# Nanobody substitutions against a cold-shock protein

Target, a cold-shock protein from an unclassified Bradyrhizobium: MPIARVTFVNQNRGFGFLRPESERDADLFFPVSNVVTDFDSIEVGDRVDYETLHDDRKPVGRQSKAVAVRVIGR

Starting nanobody, with both chains numbered sequentially: QVQLQESGGGLVQAGGSLRLSCAASAAIDSFDLMGWYRQAPGKERAAAAAASDGLTYYAADSVKGRFTISRDNAKNTVYLQMNSLKPEDTAVYYCAALIVGGGEKDYWGQGTQVTVSS

In silico complex, binder last:
């Protein structure tokens, strides 16, 4: 199960970014609808597990996003 | 430019239902997030319900179980079904479509008034 840290949250607009712990990849976008735990309580620095969804129809740079995002701890 | 056209707002008694529609001038699966935001008098605009291309959606705690968002990609339209309406649901409801990565852009409709009387 991939693990990441939450690096950004905008509660009012309903999205965030996470950074994978096992890789030096760029932040991965997650919309509020993809959080299976409580999005309203998610904070920067939270540890999450997640899955990646890829969509070739989106422009390069926006083709991947996190889904099934779950807070697992600090 | 993306244009969003809202419809379905109005005056309704408490306990009633309304369905809002938002027709987009572009394919809605091209956005990172699309949904309904509301602004009550004297309050900040905040997400009420939002969805991406997945099957799940977000609903704020204050409307969870009462509001349901759905999407029709073939019609480029997003819907908000509002049930068991309460006076505190009174607000201007905005449809919005967000592009977050790659040159962020937020597109907003003009807003539709929902007024819930007791």
């Amino acid at each position: 199960m991939p693990i990441a840290r939450v690096t950004f949250v905008n509660q009012n607009r309903g999205f965030g970014f996470l950074r994978p712990e096992s890789e030096r990849d760029a932040d991965l976008f997650f919309p509020v609808s993809n959080v299976v735990t409580d999005f309203d309580s998610i904070e920067v620095g939270d540890r999450v597990d997640y899955e990646t969804l890829h969509d070739d129809r989106k422009p390069v740079g926006r083709q991947s996003k996190a889904v099934a995002v779950r807070v697992i701890g600090r | 430019q993306v244009q969003l056209q809202e419809s379905g707002g109005g005056l309704v008694q408490a306990g009633g239902s309304l369905r809002l529609s938002c027709a987009a001038s572009a394919a809605i699966d091209s956005f990172d997030l699309m949904g309904w935001y509301r602004q009550a008098p004297g309050k900040e605009r905040a997400a009420a319900a939002a969805a991406s291309d997945g099957l799940t959606y977000y609903a704020a705690d204050s409307v969870k179980g009462r509001f349901t968002i759905s999407r029709d990609n073939a019609k480029n339209t997003v819907y908000l079904q509002m049930n068991s309406l309460k006076p505190e649901d009174t607000a201007v409801y905005y449809c919005a479509a967000l592009i977050v990565g790659g040159g962020e852009k937020d597109y907003w409709g003009q807003g539709t008034q929902v007024t819930v009387s007791s």

All structures and binding outcomes here come from computation, not measurement.

## Round 1: I99V

Is I99V predicted to weaken or strengthen binding?

Result: It weakens it. In the binder's CDR3, I99 packs against target R62. The shorter valine may reach less well, though the variant cannot be placed reliably. The starting design remains the baseline.

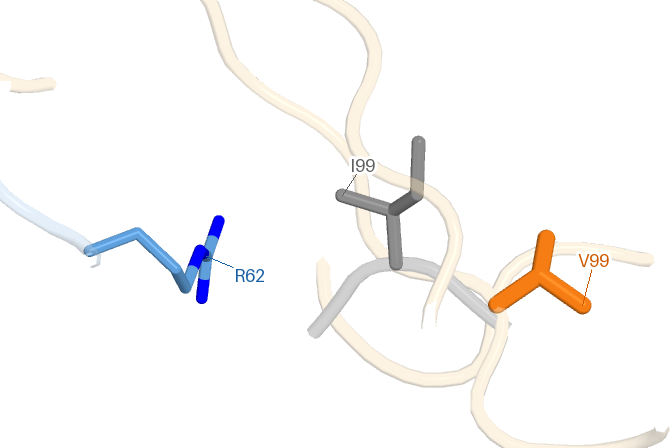
I99V near target R62, with the old side chain gray, the new one orange and target residues blue. In every panel, a dashed line is a polar contact in that particular model; the text goes by what most predictions agree on, which may be fewer bonds.

## Round 2: D29S

Does D29S rate as positive, negative or null for predicted affinity?

Result: Negative, most likely. Binder D29, in CDR1, hydrogen-bonds to target K58 through its backbone. Serine's placement is uncertain, but losing an acid near this basic loop may matter.

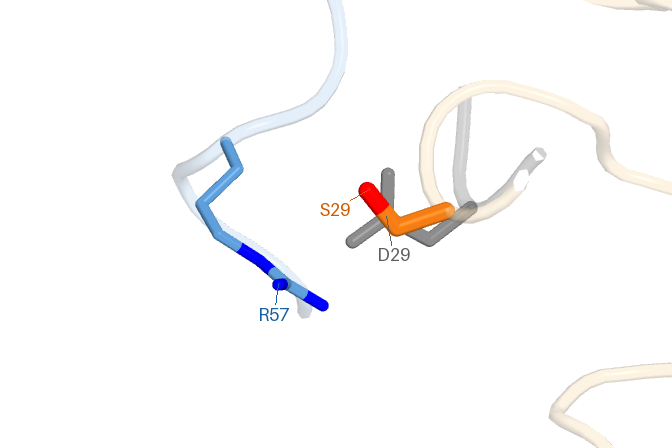
D29S near target R57, overlaid on the earlier pose.

## Round 3: A51K/D53W/L98V

How would A51K/D53W/L98V change modelled engagement with the target?

Result: It weakens engagement, and no dependable pose emerges. In CDR2, A51 grazes target S33 and D53 forms salt bridges with target K58 and K65, which tryptophan cannot make. CDR3's L98 packs against target R13. Any of the substitutions could be responsible.

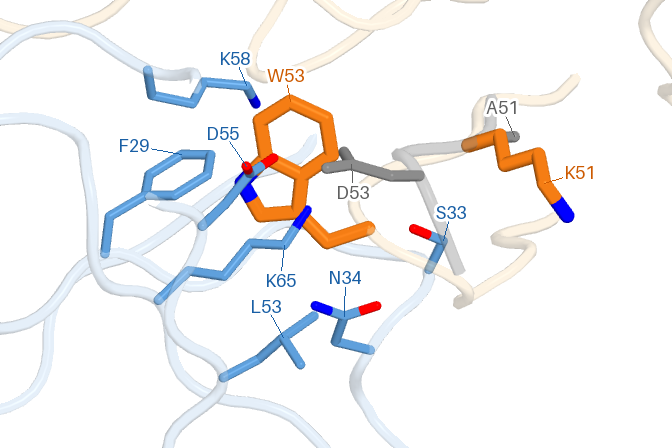
D53W and A51K, overlaid on the earlier pose, near target S33, K58 and K65.

## Round 4: S30Y/S52Y/V100Y

Does S30Y/S52Y/V100Y compromise predicted binding?

Result: Yes, and the pose becomes uncertain. In the baseline, binder S30 and S52 hydrogen-bond to target R62 and S33 respectively, while V100 rests on target F15, F17 and F29. Bulky tyrosines may crowd these sites.

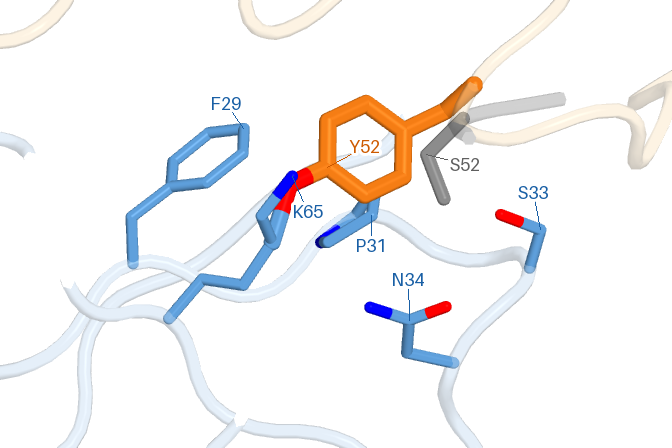
S52Y near target P31, S33 and N34.

## Round 5: S52G/E104L

Does S52G/E104L weaken or strengthen modelled binding?

Result: It strengthens it greatly, becoming the baseline. Binder G52 keeps only the backbone bond to target S33. In CDR3, E104 merely brushes target R13, whereas L104 packs against target F15, a natural partner for leucine. The pose shifts: binder V100 leaves F15, and D32 gains a salt bridge to target K58. Neither substitution can be credited alone.

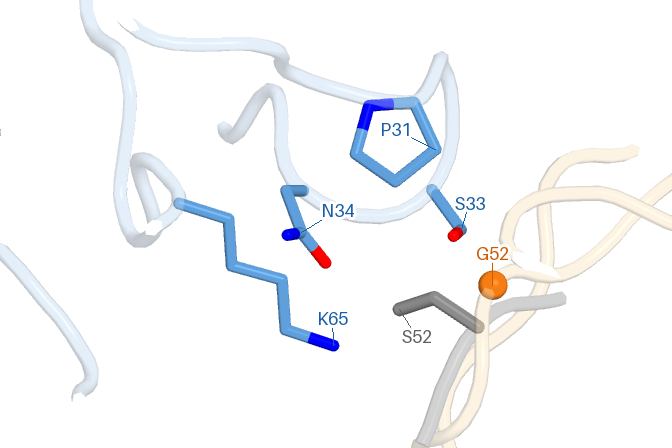
S52G near target P31 and S33.

## Round 6: A97M

Is A97M positive, negative or null for expected affinity?

Result: Negative, most likely. The backbone of CDR3's A97 hydrogen-bonds to target R13, but M97 makes only glancing contact. The longer side chain may disturb that close approach.

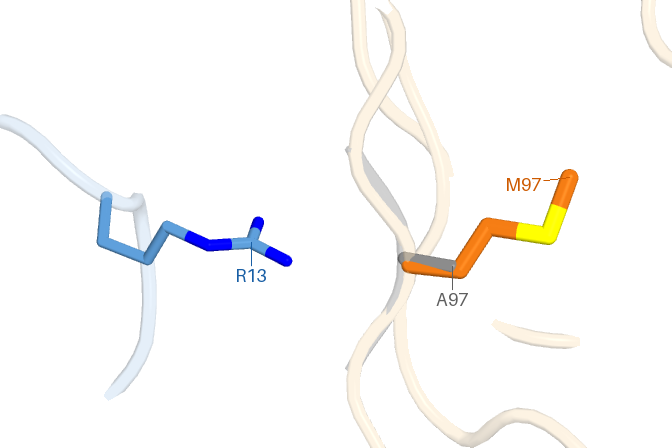
A97M beside target R13.

## Round 7: A59K/G101T/D106N

What would A59K/G101T/D106N do to predicted engagement?

Result: It weakens engagement sharply, leaving no trustworthy pose. Binder A59 has no steady contact, G101 skims target R62, and D106 forms a salt bridge with target R13. Asparagine lacks the charge for that bridge, which is one possible cause.

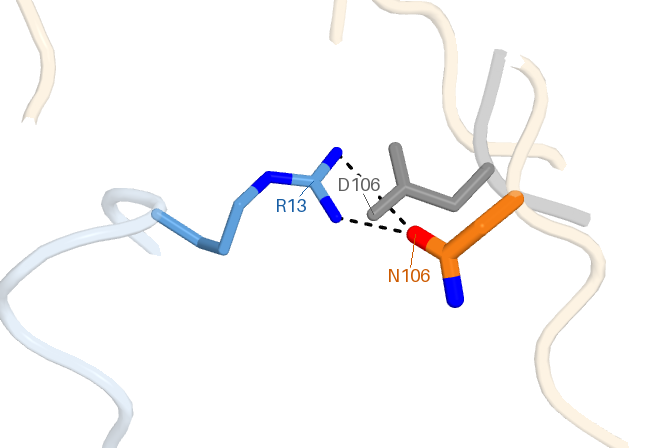
D106N beside target R13.

## Round 8: L98I

Is L98I expected to compromise binding?

Result: No, binding is about the same, and the baseline stands. Like leucine, binder I98 packs against target F15 and F29, suggesting either hydrophobic shape fits. It also reaches target R13, while binder L33 loses its packing with R13 and F15.

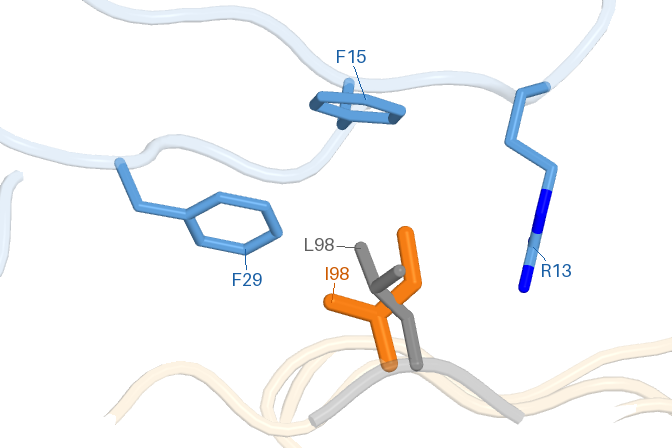
L98I among target R13, F15 and F29.

## Round 9: L33W/D106L

Should L33W/D106L weaken or strengthen binding, by prediction?

Result: It weakens it greatly, and the complex cannot be modelled with confidence. CDR1's L33 lies against target R13 and F15, where tryptophan may be too large. Leucine at binder position 106 also cannot pair with R13's charge.

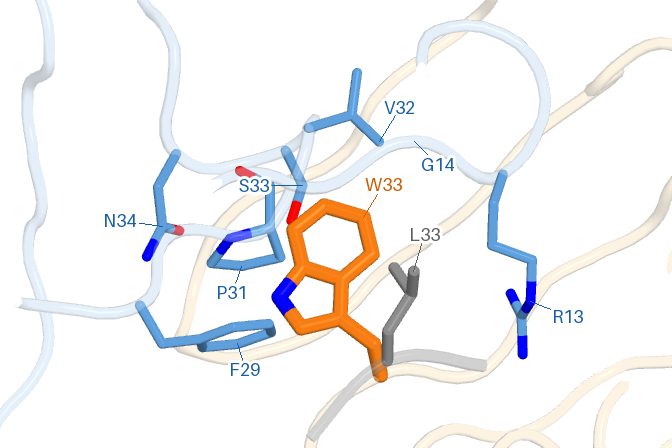
L33W, overlaid on the earlier pose, near target R13, P31 and V32.

## Round 10: F31W/D106A

Does F31W/D106A count as positive, negative or null for computed affinity?

Result: Strongly negative, most likely, with an unresolved pose. CDR1's F31 hardly meets target K58, while D106 pairs with target R13. Losing that acid recurs in large setbacks, though always alongside other substitutions.

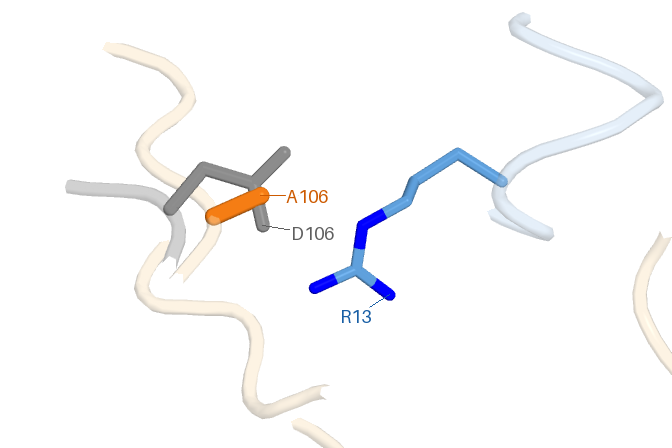
D106A, overlaid on the earlier pose, beside target R13.

## Round 11: A59K

How would A59K alter predicted engagement?

Result: It strengthens engagement greatly and becomes the baseline. Where CDR2's alanine has no lasting contact, lysine packs against target D40 and forms a salt bridge, plausibly anchoring this edge. Binder L33 moves from target R13 and F15 to V32, and binder D53 gains a hydrogen bond to target N34. Round 7's loss therefore probably involves G101T or D106N.

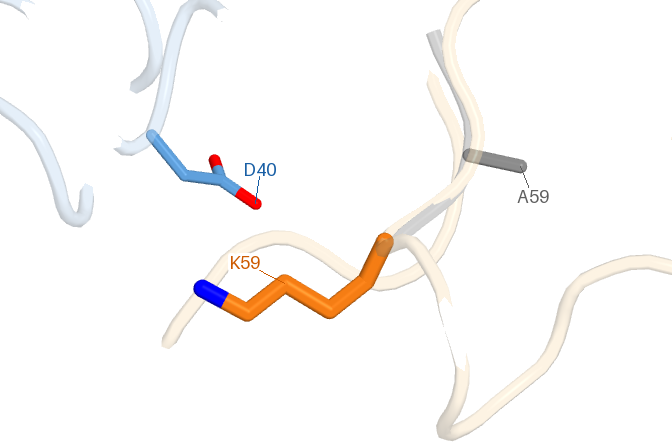
A59K beside target D40.

## Round 12: G52S/L55N/G102R

Does G52S/L55N/G102R compromise modelled binding?

Result: It doesn't; it strengthens it, and all three carry forward. Restored binder S52 packs against target P31 and adds side-chain hydrogen bonds to S33 and N34. Binder N55 replaces leucine's packing on N34 with a hydrogen bond, and R102 settles against target P59, which glycine only grazes. Polar partners seem to suit S33 and N34, though individual contributions are unknown.

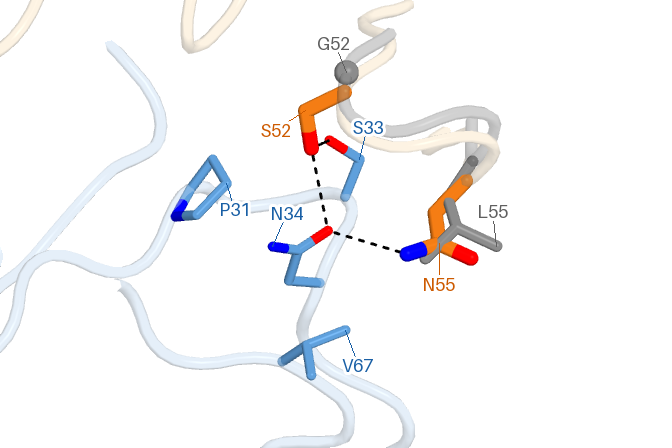
L55N and G52S near target P31, S33 and N34.

## Round 13: D32G/D53N

Is D32G/D53N expected to weaken or strengthen binding?

Result: It weakens it greatly. Binder D32 forms salt bridges with target K58 and K65, and D53 pairs with K65 and hydrogen-bonds to target N34. Both replacements make only faint contact, probably because the lysines need acidic partners.

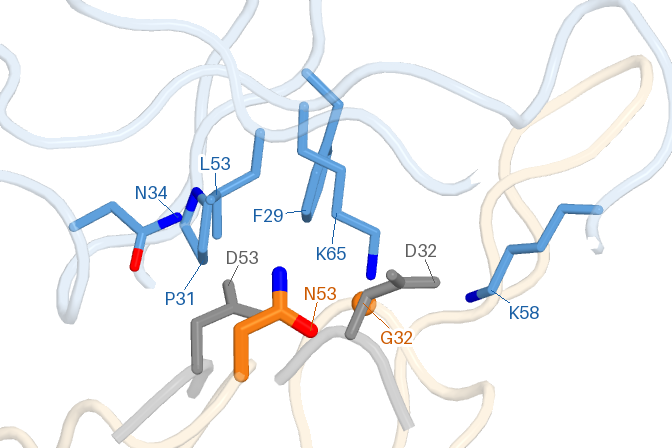
D53N and D32G near target N34, K58 and K65.

## Round 14: N55R

Is N55R positive, negative or null for predicted affinity?

Result: Negative, most likely. Binder R55 still packs against target S33, but both it and binder S52 lose their hydrogen bonds to target N34. The compact amide appears to fit this network better.

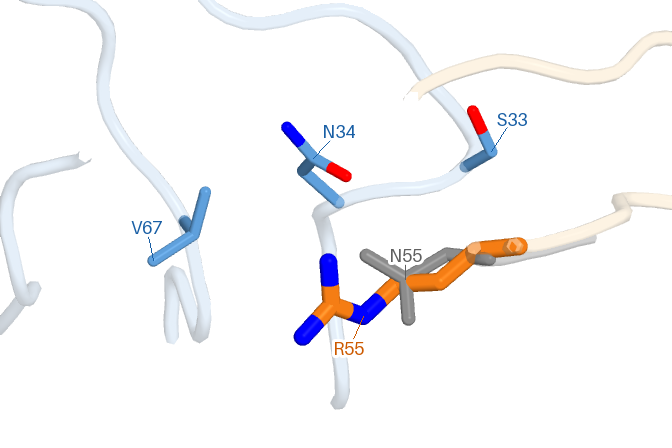
N55R near target S33 and N34.

## Round 15: L33D/A50Y/S52N

How would L33D/A50Y/S52N affect computed engagement?

Result: It weakens engagement sharply, despite new contacts. Binder D33 trades packing on target V32 for a salt bridge to R13. Y50, unlike alanine, packs against target R13, G14 and V32, and N52 hydrogen-bonds to target K65 instead of N34. Binder E44 and A47 lose their bonds to target N12, and D32 its bridge to K65, which may outweigh the gains.

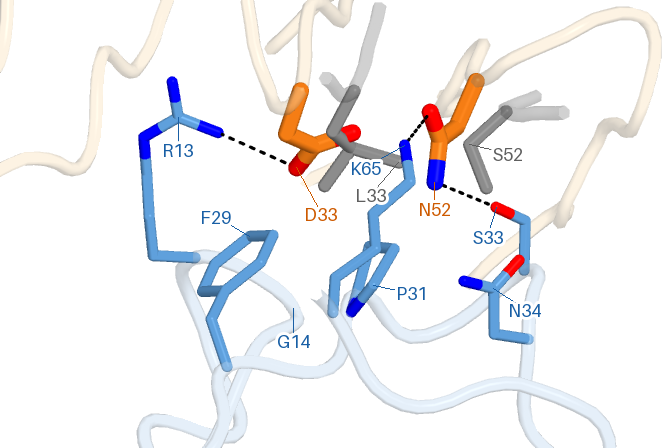
S52N and L33D near target R13, P31, S33 and K65.

## Round 16: L98S

Is L98S predicted to compromise binding?

Result: Yes, severely. Binder S98 hydrogen-bonds to target R13 but gives up packing against F15 and F29, and binder L104 loses target F17. Since isoleucine is tolerated, this position seems to need hydrophobic bulk.

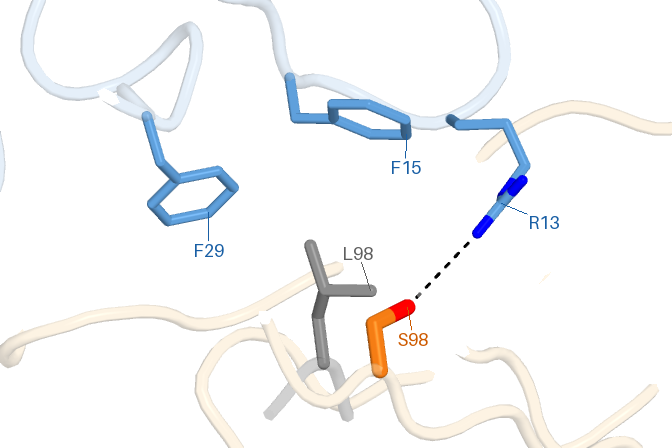
L98S among target R13, F15 and F29.

## Round 17: N55D/K59R

Does N55D/K59R weaken or strengthen predicted binding?

Result: It weakens it greatly. Binder D55 loses the hydrogen bond to target N34, while R59 keeps the salt bridge to target D40 without lysine's packing. Binder L33 also leaves target P31 and V32. Either substitution may spoil the fit.

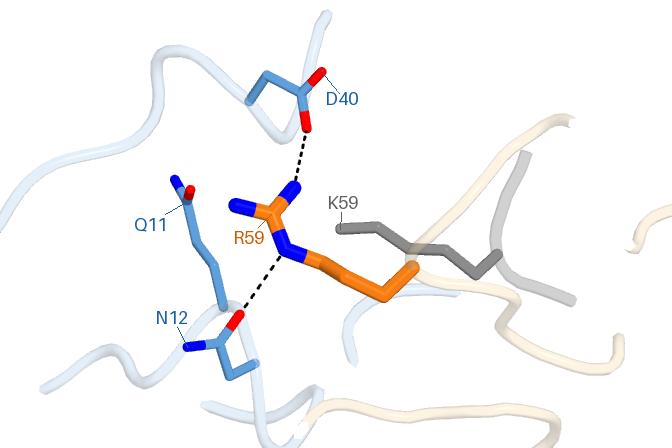
K59R near target Q11, N12 and D40, with the old binder overlaid on the new pose.

## Round 18: D53T/N55G/T56I

Does D53T/N55G/T56I rate as positive, negative or null for modelled affinity?

Result: Negative, most likely. Binder T53 loses the salt bridge to target K65, and G55 swaps the bond to target N34 for a backbone bond to S33. I56, like threonine, only brushes S33. A new backbone bond from binder G54 to N34 apparently fails to compensate.

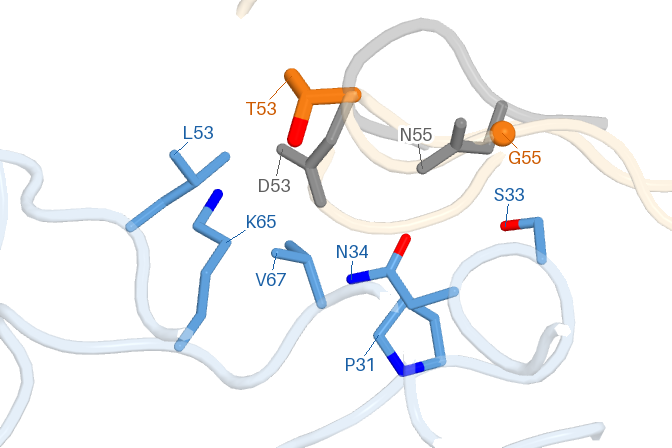
D53T and N55G near target S33, N34 and K65.

## Round 19: D29N/D32S/Y57R

How would D29N/D32S/Y57R change expected engagement?

Result: It weakens engagement sharply. Binder N29 gains a backbone bond to target K58, and S32 still packs against target F29, but aspartate's bridges to K58 and K65 disappear. Binder R57 loses tyrosine's packing on target V32 and S33 and its hydrogen bond to D40. Either loss could contribute.

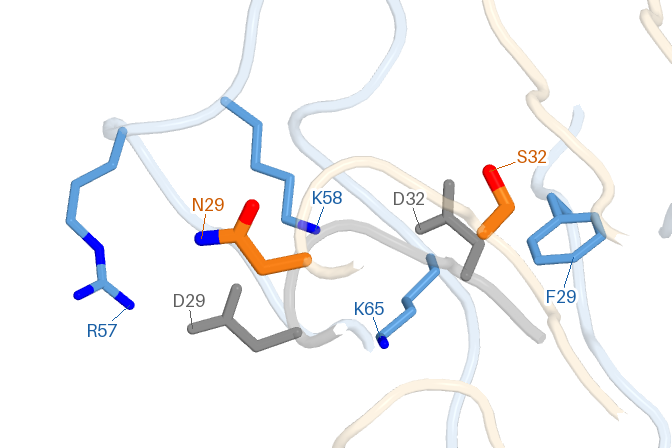
D32S and D29N near target F29, K58 and K65.

## The resulting design

The best design is round 12's, predicted to bind far better than the start. It carries L55N/A59K/G102R/E104L, with S52 restored.

Final sequence: QVQLQESGGGLVQAGGSLRLSCAASAAIDSFDLMGWYRQAPGKERAAAAAASDGNTYYKADSVKGRFTISRDNAKNTVYLQMNSLKPEDTAVYYCAALIVGRGLKDYWGQGTQVTVSS

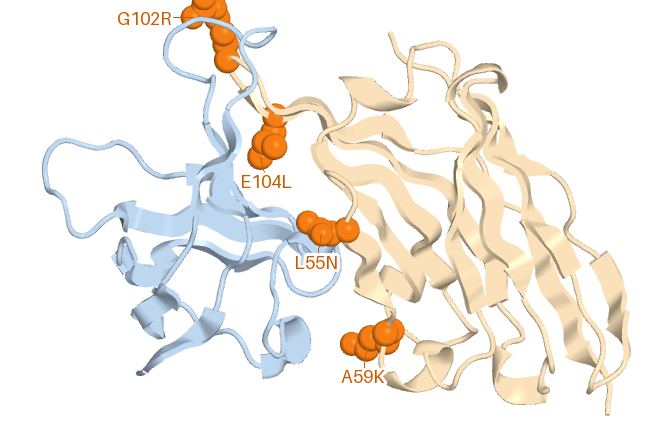
The final complex, with the target pale blue, the binder pale orange and side chains that differ from the start as orange spheres.

## What does this target want from a binder?

The predictions favor hydrophobic cover for target F15, F17 and F29, supplied by binder L98, V100 and L104, with isoleucine acceptable at 98. Binder L33 and Y57 cover the neighboring patch around target V32.

Around these, they favor complementary charges: binder D32 and D53 for target K58 and K65, D106 for target R13, and K59 for target D40. Lysine at 59 is the only gain isolated to one substitution. Compact polar residues, binder S52 and N55, suit target S33 and N34.

The models disfavor shortening binder I99, enlarging A97, and placing serine at 29 or 98 or arginine at 55. Removing the interface acids or adding bulky aromatics also looks unfavorable, although that evidence comes from combined substitutions.